The binder covers a largely helical face of a Rap1a immunity protein domain-containing protein from Hyphomicrobiales. One target helix runs through the site, exposing alanine and glycines among larger aromatic and charged side chains. A loop borders one side of it, and a patch of leucines lies on the other. The binder is a 71-residue minibinder with three helices. All structures and binding effects described here are predictions, and none has been measured.

Target sequence: MEISLLILTAATSGAEAQPATAKIVGLGATRCSQFSSDVQSNPAVRRDYLAWAQGYMSGILVGRPAGTDTGLDLNPPTFGLLTQLKFLEDHCAGNPSQDFSDAVEALYGRLRKEGRT

Starting binder sequence: SITREEAIERFREMAEELAEEEDLNVETVYAAFEGYLNGFGPGPEYDDSDEFFEEIRRRMSPSIREIFEVS

Computed backbone of the complex, before any changes:
Amino acid sequence: MEISLLILTAATSGAEAQPATAKIVGLGATRCSQFSSDVQSNPAVRRDYLAWAQGYMSGILVGRPAGTDTGLDLNPPTFGLLTQLKFLEDHCAGNPSQDFSDAVEALYGRLRKEGRT
Amino acid sequence: SITREEAIERFREMAEELAEEEDLNVETVYAAFEGYLNGFGPGPEYDDSDEFFEEIRRRMSPSIREIFEVS
């Protein structure tokens, strides 16, 4: 079925050679300053942002080439979900002009370092 | 294969099913699946098989459950 390839190119309307910069959708596109404000106004949304972060990192991990980060634990006991949430909040407080997805990419890198112990 | 928009709708349906089955907040479950789609990347095509979506559901279920214990 060649329609898949055509649909991909048609969906992007003159798809460029660089789809790697495809727009992040959902909570990850939220500006860090807005994330910080959202959490301050409604602490319950922390759960939604953390869920998005865990999903995002899981998708990154699955998309890695074989042998890259194989077996990486995205929820190690030494850097649990509450610690990860604090990391994200601290990152965004220090980088208010970034997007939340940038904070999650930084968290992924931190978890890679954690898994090398 | 399906478009990104169609894949997002499939994730929304999965989130509704999982949230109902497990008595969880649907918005939080959906956020996890939406994040996954973004992290997996914009690839040249999105798999539309039940096996692909079930694999994602299976990978995310343990994390989702633990997230609901975060206060």
């Amino acid at each position: 079925m060649e329609i898949s390839l055509l649909i991909l190119t048609a969906a992007t309307s003159g798809a460029e050679a660089q789809p790697a910069t495809a727009k992040i959708v959902g909570l990850g596109a939220t500006r860090c300053s807005q994330f910080s404000s959202d959490v301050q106004s409604n602490p319950a949304v922390r759960r939604d942002y953390l869920a998005w972060a865990q999903g995002y990192m899981s998708g990154i991990l699955v998309g890695r080439p074989a042998g890259t980060d194989t077996g990486l634990d995205l929820n190690p006991p030494t850097f649990g979900l509450l610690t990860q949430l604090k990391f994200l909040e601290d990152h965004c407080a220090g980088n208010p002009s970034q997007d939340f997805s940038d904070a999650v990419e930084a968290l992924y890198g931190r978890l890679r370092k954690e898994g090398r112990t | 294969s399906i478009t990104r928009e169609e894949a997002i709708e499939r994730f929304r349906e999965m989130a509704e099913e999982l949230a109902e089955e497990e008595d969880l907040n649907v918005e939080t479950v959906y956020a996890a699946f939406e994040g996954y789609l973004n992290g997996f990347g914009p690839g040249p095509e999105y798999d539309d098989s039940d096996e692909f979506f079930e694999e994602i559901r299976r990978r995310m279920s343990p994390s989702i459950r633990e997230i609901f214990e975060v206060s």

Binder helices 2 and 3 lie against the central target helix, while helix 1 reaches the loop. Each variant is made from, and compared with, the working design, meaning the best one so far. Target residues are always called such, and all others belong to the binder.

N38->W replaces a helix 2 asparagine that sits against target I24, W52 and Y56 and hydrogen-bonds to the backbone of target V25. The binder carrying it is predicted to fall far short of the working design. No reliable pose emerges, possibly because tryptophan is too bulky here and cannot reproduce the hydrogen bond.

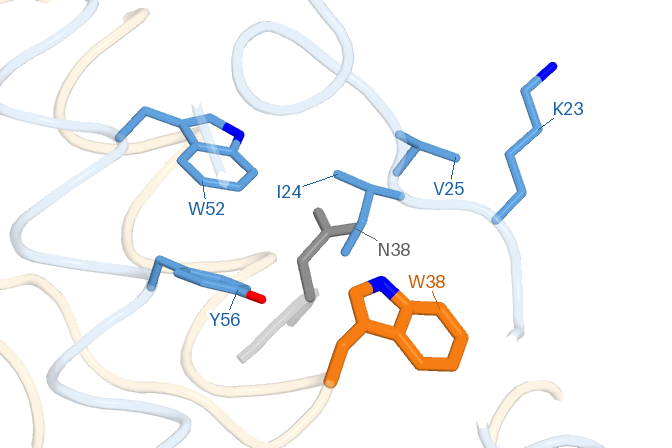
N38->W laid onto the working design's pose near target V25, W52 and Y56, with the old side chain gray, the new one orange and target residues blue. Dashes in these pictures mark polar contacts in a single prediction; the discussion ignores those that don't recur across predictions.

F40->Y and I67->R come together. F40 in helix 2 touches target V62, and I67 in helix 3 nestles among target R47, L50, A51 and Q54. Modelling suggests that the pair severely hinders recognition. The binder cannot be placed with confidence. A positive charge in a partly nonpolar niche beside target R47 is a plausible cause, but the tyrosine may contribute.

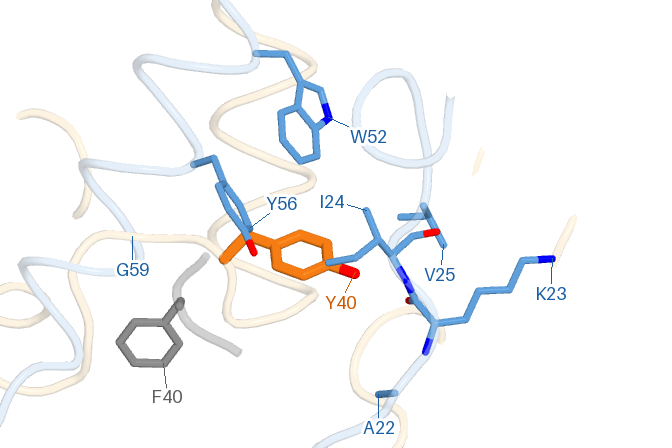
F40->Y laid onto the working design's pose, with target I24, W52, Y56 and G59.

N38->T puts a small polar residue in place of the asparagine bonded to target V25. With it, the modelled binder appears to bind far less tightly, and its position becomes uncertain. Since both threonine and tryptophan fare badly, the particular reach and shape of the amide probably matter, beyond size or polarity alone.

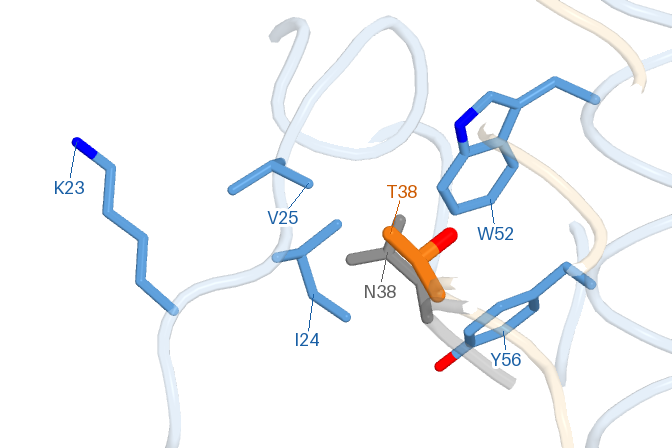
N38->T laid onto the working design's pose, with target I24, V25, W52 and Y56.

E34->V changes a helix 2 glutamate that rests on target W52. Following this mutation, the binder is expected to bind much more weakly. There is no dependable complex to inspect, but valine is shorter and branches next to the backbone, so it may both reach the target less well and unsettle the helix.

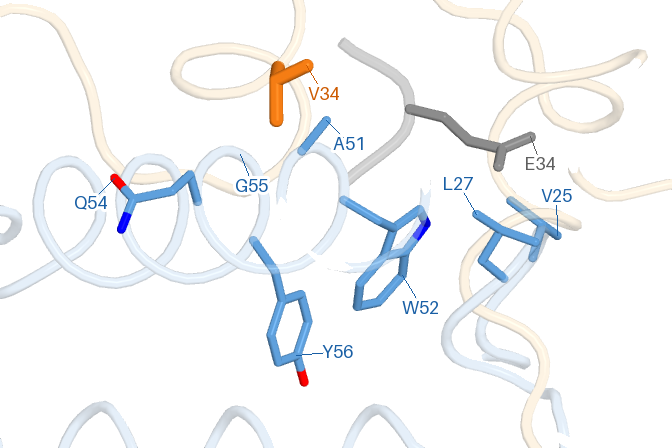
E34->V laid onto the working design's pose, with target V25, L27 and W52.

R4->L removes the helix 1 arginine that hydrogen-bonds to the backbone of target K23. The predicted outcome is a large loss of engagement, with no clear binding pose. A leucine side chain cannot donate that bond, which suggests that the arginine helps tether helix 1 to the target loop.

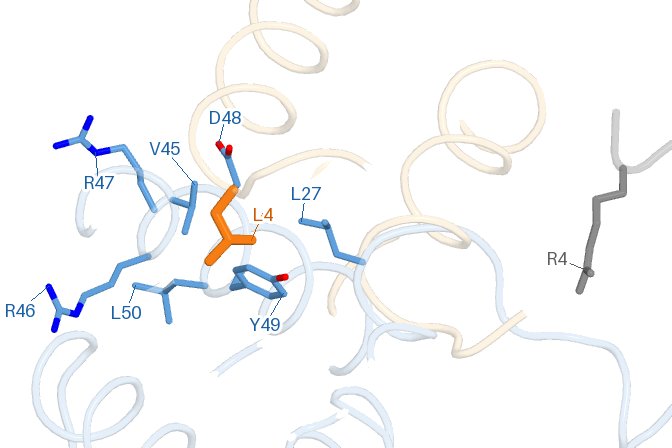
R4->L laid onto the working design's pose, with target L27, R47, D48 and Y49.

N38->F is paired with E66->K, changing the asparagine beside the target loop and a helix 3 glutamate that hydrogen-bonds to target N75 and touches target L81. The computed effect is strongly unfavorable for binding, and no trustworthy pose results. Losing N38 could be enough, judging by its other replacements, so the cost of the lysine is unknown.

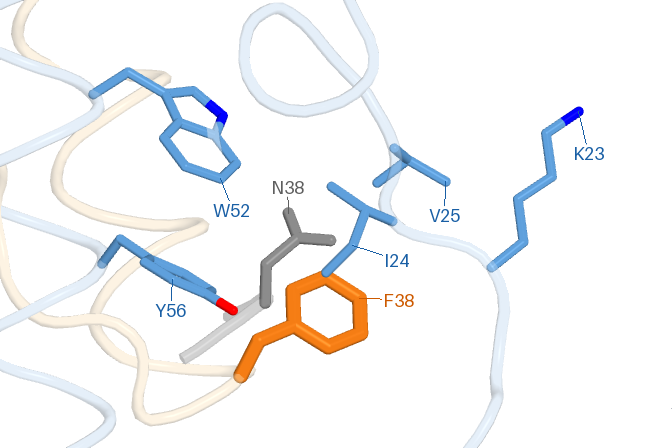
N38->F laid onto the working design's pose, with target I24, V25, W52 and Y56.

P44->Y alters a loop proline with no consistent target contact. This variant is predicted to underperform the working design. The tyrosine also finds no lasting partner, although S71 gains a hydrogen bond to target R47. The contacts do not explain the loss; proline's rigidity may help shape the binder's loop.

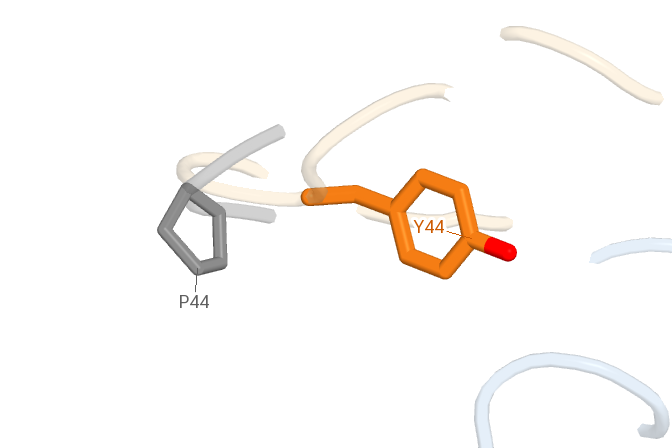
P44->Y with the earlier binder laid onto the new pose and no target residue near enough to draw.

T28->Y and M60->H change both main interface helices. T28 lies against target R47 and D48, hydrogen-bonding to the latter, while M60 covers target G55. Modelling suggests that the pair hinders recognition. Y28 keeps the packing without the hydrogen bond, and H60 only grazes target G55. F40 gains contact with target G59 and G63, but G35 loses its backbone bond to target Y56 and I67 leaves target Q54. Either mutation could be responsible.

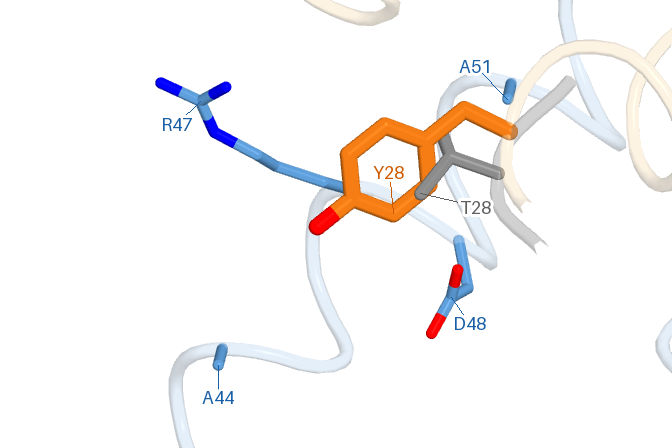
T28->Y with target A44, R47, D48 and A51.

S71->L replaces the C-terminal serine, which just brushes target R47. With it, the modelled binder appears to bind more tightly. L71 settles against target R46, R47, L82 and L85, probably burying nonpolar surface on the leucines and the arginine stems. Elsewhere, E27 no longer sits close to the like charge of target D48, and I67 loses touch with target Q54. This variant becomes the working design.

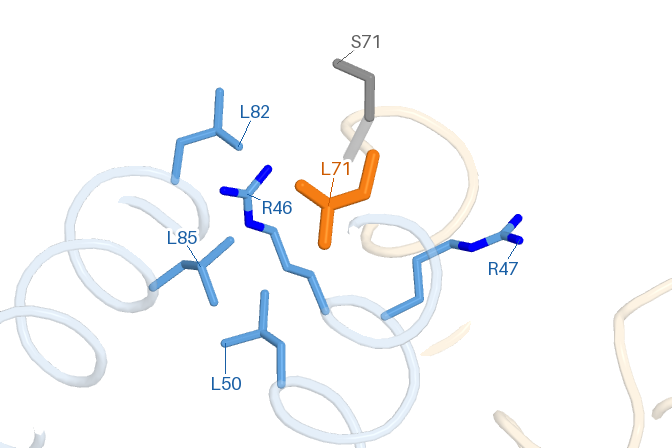
S71->L with target R46, R47, L50, L82 and L85.

A32->I and F40->I both fall in helix 2, where A32 touches target A51 and F40 touches target V62. Following these mutations, the binder is expected to bind more tightly. I32 reaches target A51 and Q54, and I40 lies on target G59. E34 gains hydrogen bonds to target W52 and the target L27 backbone, M60 moves from target G55 to target S58, and E66 leaves target L81. The isoleucines may fit the shallow helical surface better, though neither can be credited separately. Both are carried forward.

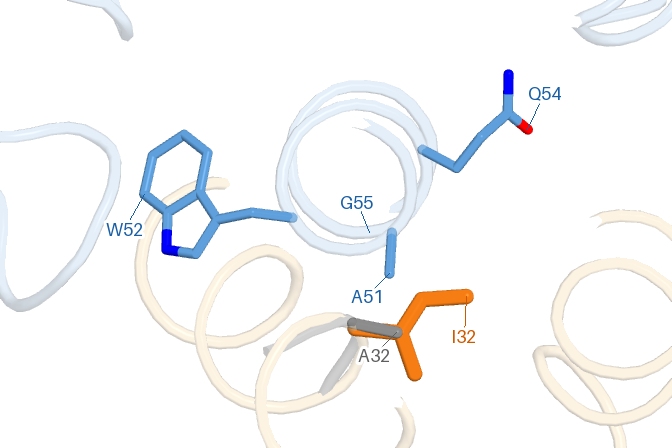
A32->I with target A51, W52, Q54 and G55.

Y36->S shrinks a helix 2 tyrosine that spans target G55, S58 and G59 and shares a backbone hydrogen bond with target G55. The predicted outcome is a large loss of engagement. S36 keeps the backbone bond but touches only target G55, and T28 loses a backbone bond to target D48. The small target residues here probably need a broad side chain to cover them.

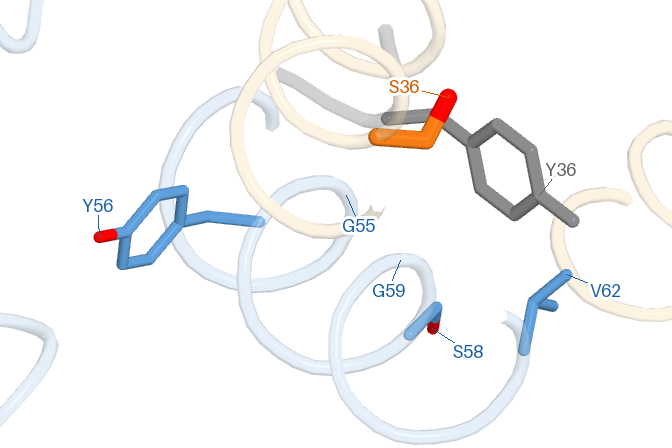
Y36->S with target G55, S58, G59 and V62.

E66->D shortens the side chain that hydrogen-bonds to target N75. The computed effect is favorable for binding. D66 keeps that bond, I8 in helix 1 now meets target V25, and E34 gives up its contacts with target L27 and W52. The binder may settle slightly differently, but the contacts offer no clear explanation. D66 joins the working design.

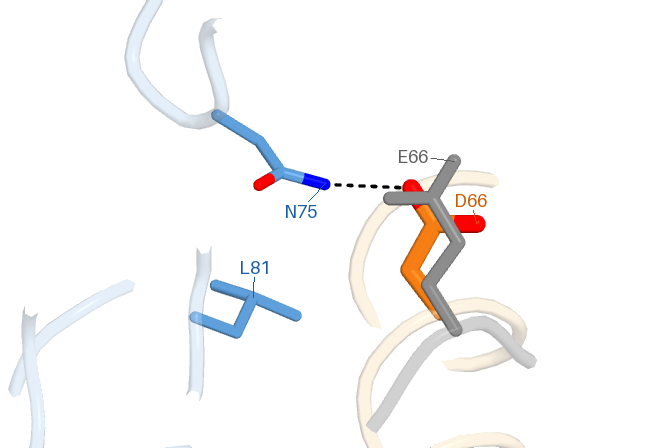
E66->D with target N75 and L81.

L37->Y and G39->K change a helix 2 leucine that skims target V25 and a glycine whose backbone hydrogen-bonds to that of target I60. The binder carrying both is predicted to underperform the working design by a wide margin. Y37 stays peripheral, while K39 contacts target Y56, G59 and I60 and forms a salt bridge with target E105. However, the backbone bond disappears, as do the contacts of R4 with target K23, N38 with target W52 and I40 with target G59. The lysine may prop the surfaces apart, though this pair does not isolate it.

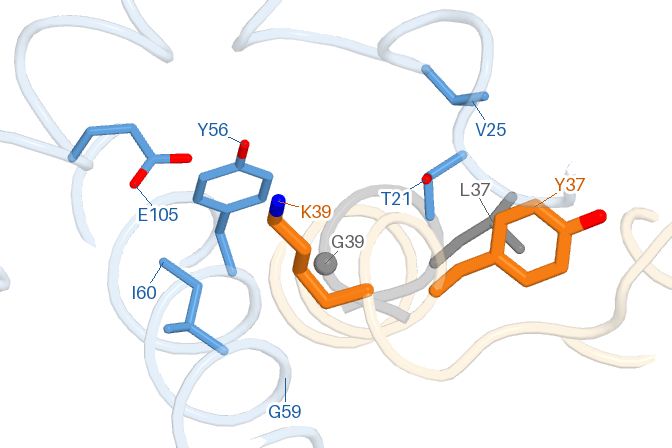
G39->K and L37->Y with target V25, Y56, G59, I60 and E105.

E27->N removes a charge from a helix 2 position that hardly reaches target D48. Modelling suggests that recognition is essentially unaffected. N27 remains just as marginal, which probably explains the tolerance, and a new backbone hydrogen bond from L71 to target R47 brings no evident benefit. The working design keeps E27.

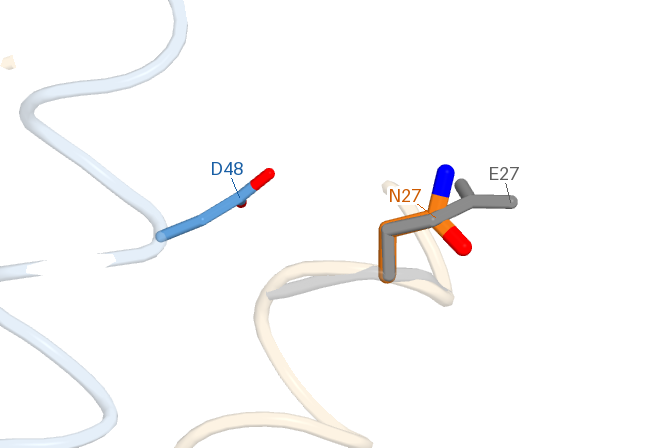
E27->N with target D48.

E34->D and Y36->W alter the glutamate now resting on target V25 and the tyrosine over target G55, S58 and G59. With both, the modelled binder appears to bind far less tightly. D34 hydrogen-bonds to target W52 and W36 retains the tyrosine's contacts, but the pose shifts. R4 loses its bond to target K23, and I8 and N38 stop packing against target V25. A looser hold on the target loop is the likely cost, and either mutation could cause it.

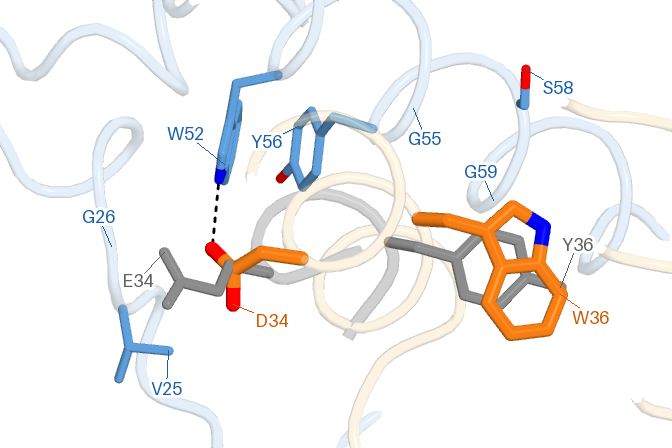
Y36->W and E34->D with target V25, W52, G55, S58 and G59.

G39->L changes only the glycine bonded to the backbone of target I60. Following this mutation, the binder is expected to bind less tightly. L39 touches target Y56, G59 and I60, and I32 and E34 gain packing, but the backbone bond is lost. I8, N38 and I40 also part from target V25, W52 and G59, respectively. The resemblance to the lysine variant suggests that glycine permits a close approach worth more than the added contacts.

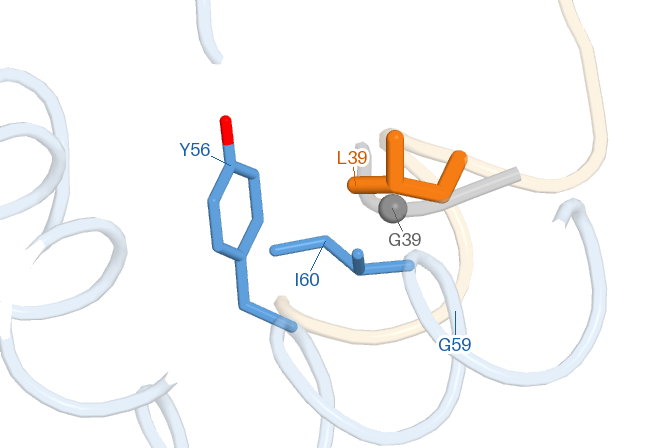
G39->L with target Y56, G59 and I60.

D66->Q swaps the aspartate bonded to target N75 for a longer, neutral amide. The predicted outcome is no appreciable change in engagement. Q66 makes the same hydrogen bond, so a negative charge seems unnecessary. Because glutamine is about as long as glutamate, shortening alone is unlikely to explain the earlier gain from aspartate. D66 stays.

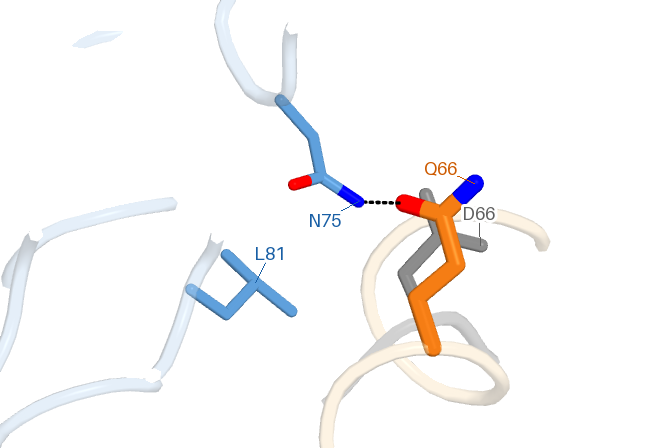
D66->Q with target N75 and L81.

N25->H and D66->Y change a loop asparagine at the fringe of target R47 and the aspartate partnering target N75. The computed effect is unfavorable for binding. H25 remains at the fringe, while Y66 loses the hydrogen bond and makes only glancing contact with target N75 and L81. That lost bond is the likelier cause, although the histidine cannot be excluded.

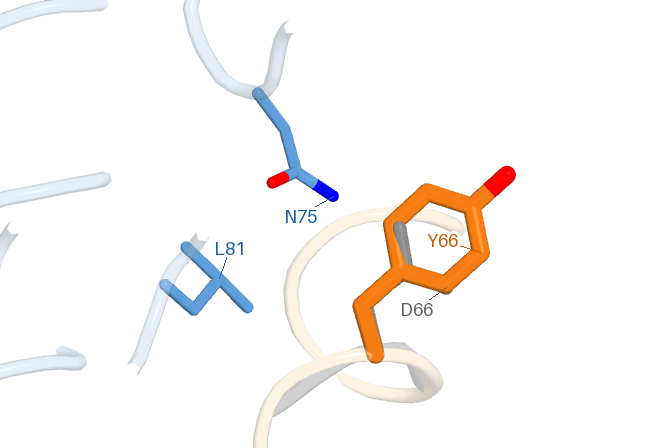
D66->Y with target N75 and L81.

The best design overall carries A32->I, F40->I, E66->D and S71->L, and it is predicted to bind far better than the starting binder, with a confidently modelled interface.

Final binder sequence: SITREEAIERFREMAEELAEEEDLNVETVYAIFEGYLNGIGPGPEYDDSDEFFEEIRRRMSPSIRDIFEVL

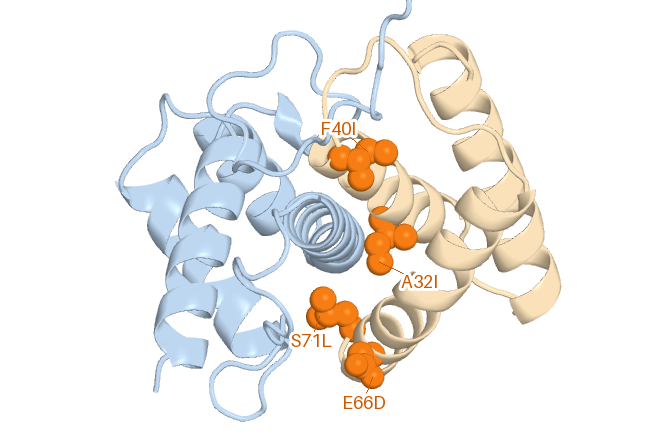
The whole final complex, with the target pale blue, the binder pale orange and side chains that differ from the start as orange spheres.

The predictions favor a binder that lays helix 2 close against the central target helix and holds both sides of the site. At the target loop, that means R4 and N38 hydrogen-bonding to the backbone of target K23 and V25. In the middle, it means Y36 covering the flat stretch around target G55, glycine at position 39, and isoleucines at 32 and 40, which are supported only as a pair. On the other side, it means leucine at 71 against target R46, R47 and L82, with aspartate or glutamine at 66 to partner target N75. T28, M60 and I67 look worth keeping, though each is changed only alongside another mutation, while position 27 tolerates asparagine.

The predictions disfavor replacing R4 or N38, shrinking Y36, adding bulk at 39, valine at 34 and tyrosine in place of P44. They also caution against new contacts, even a salt bridge, that come at the expense of hydrogen bonds to the target backbone.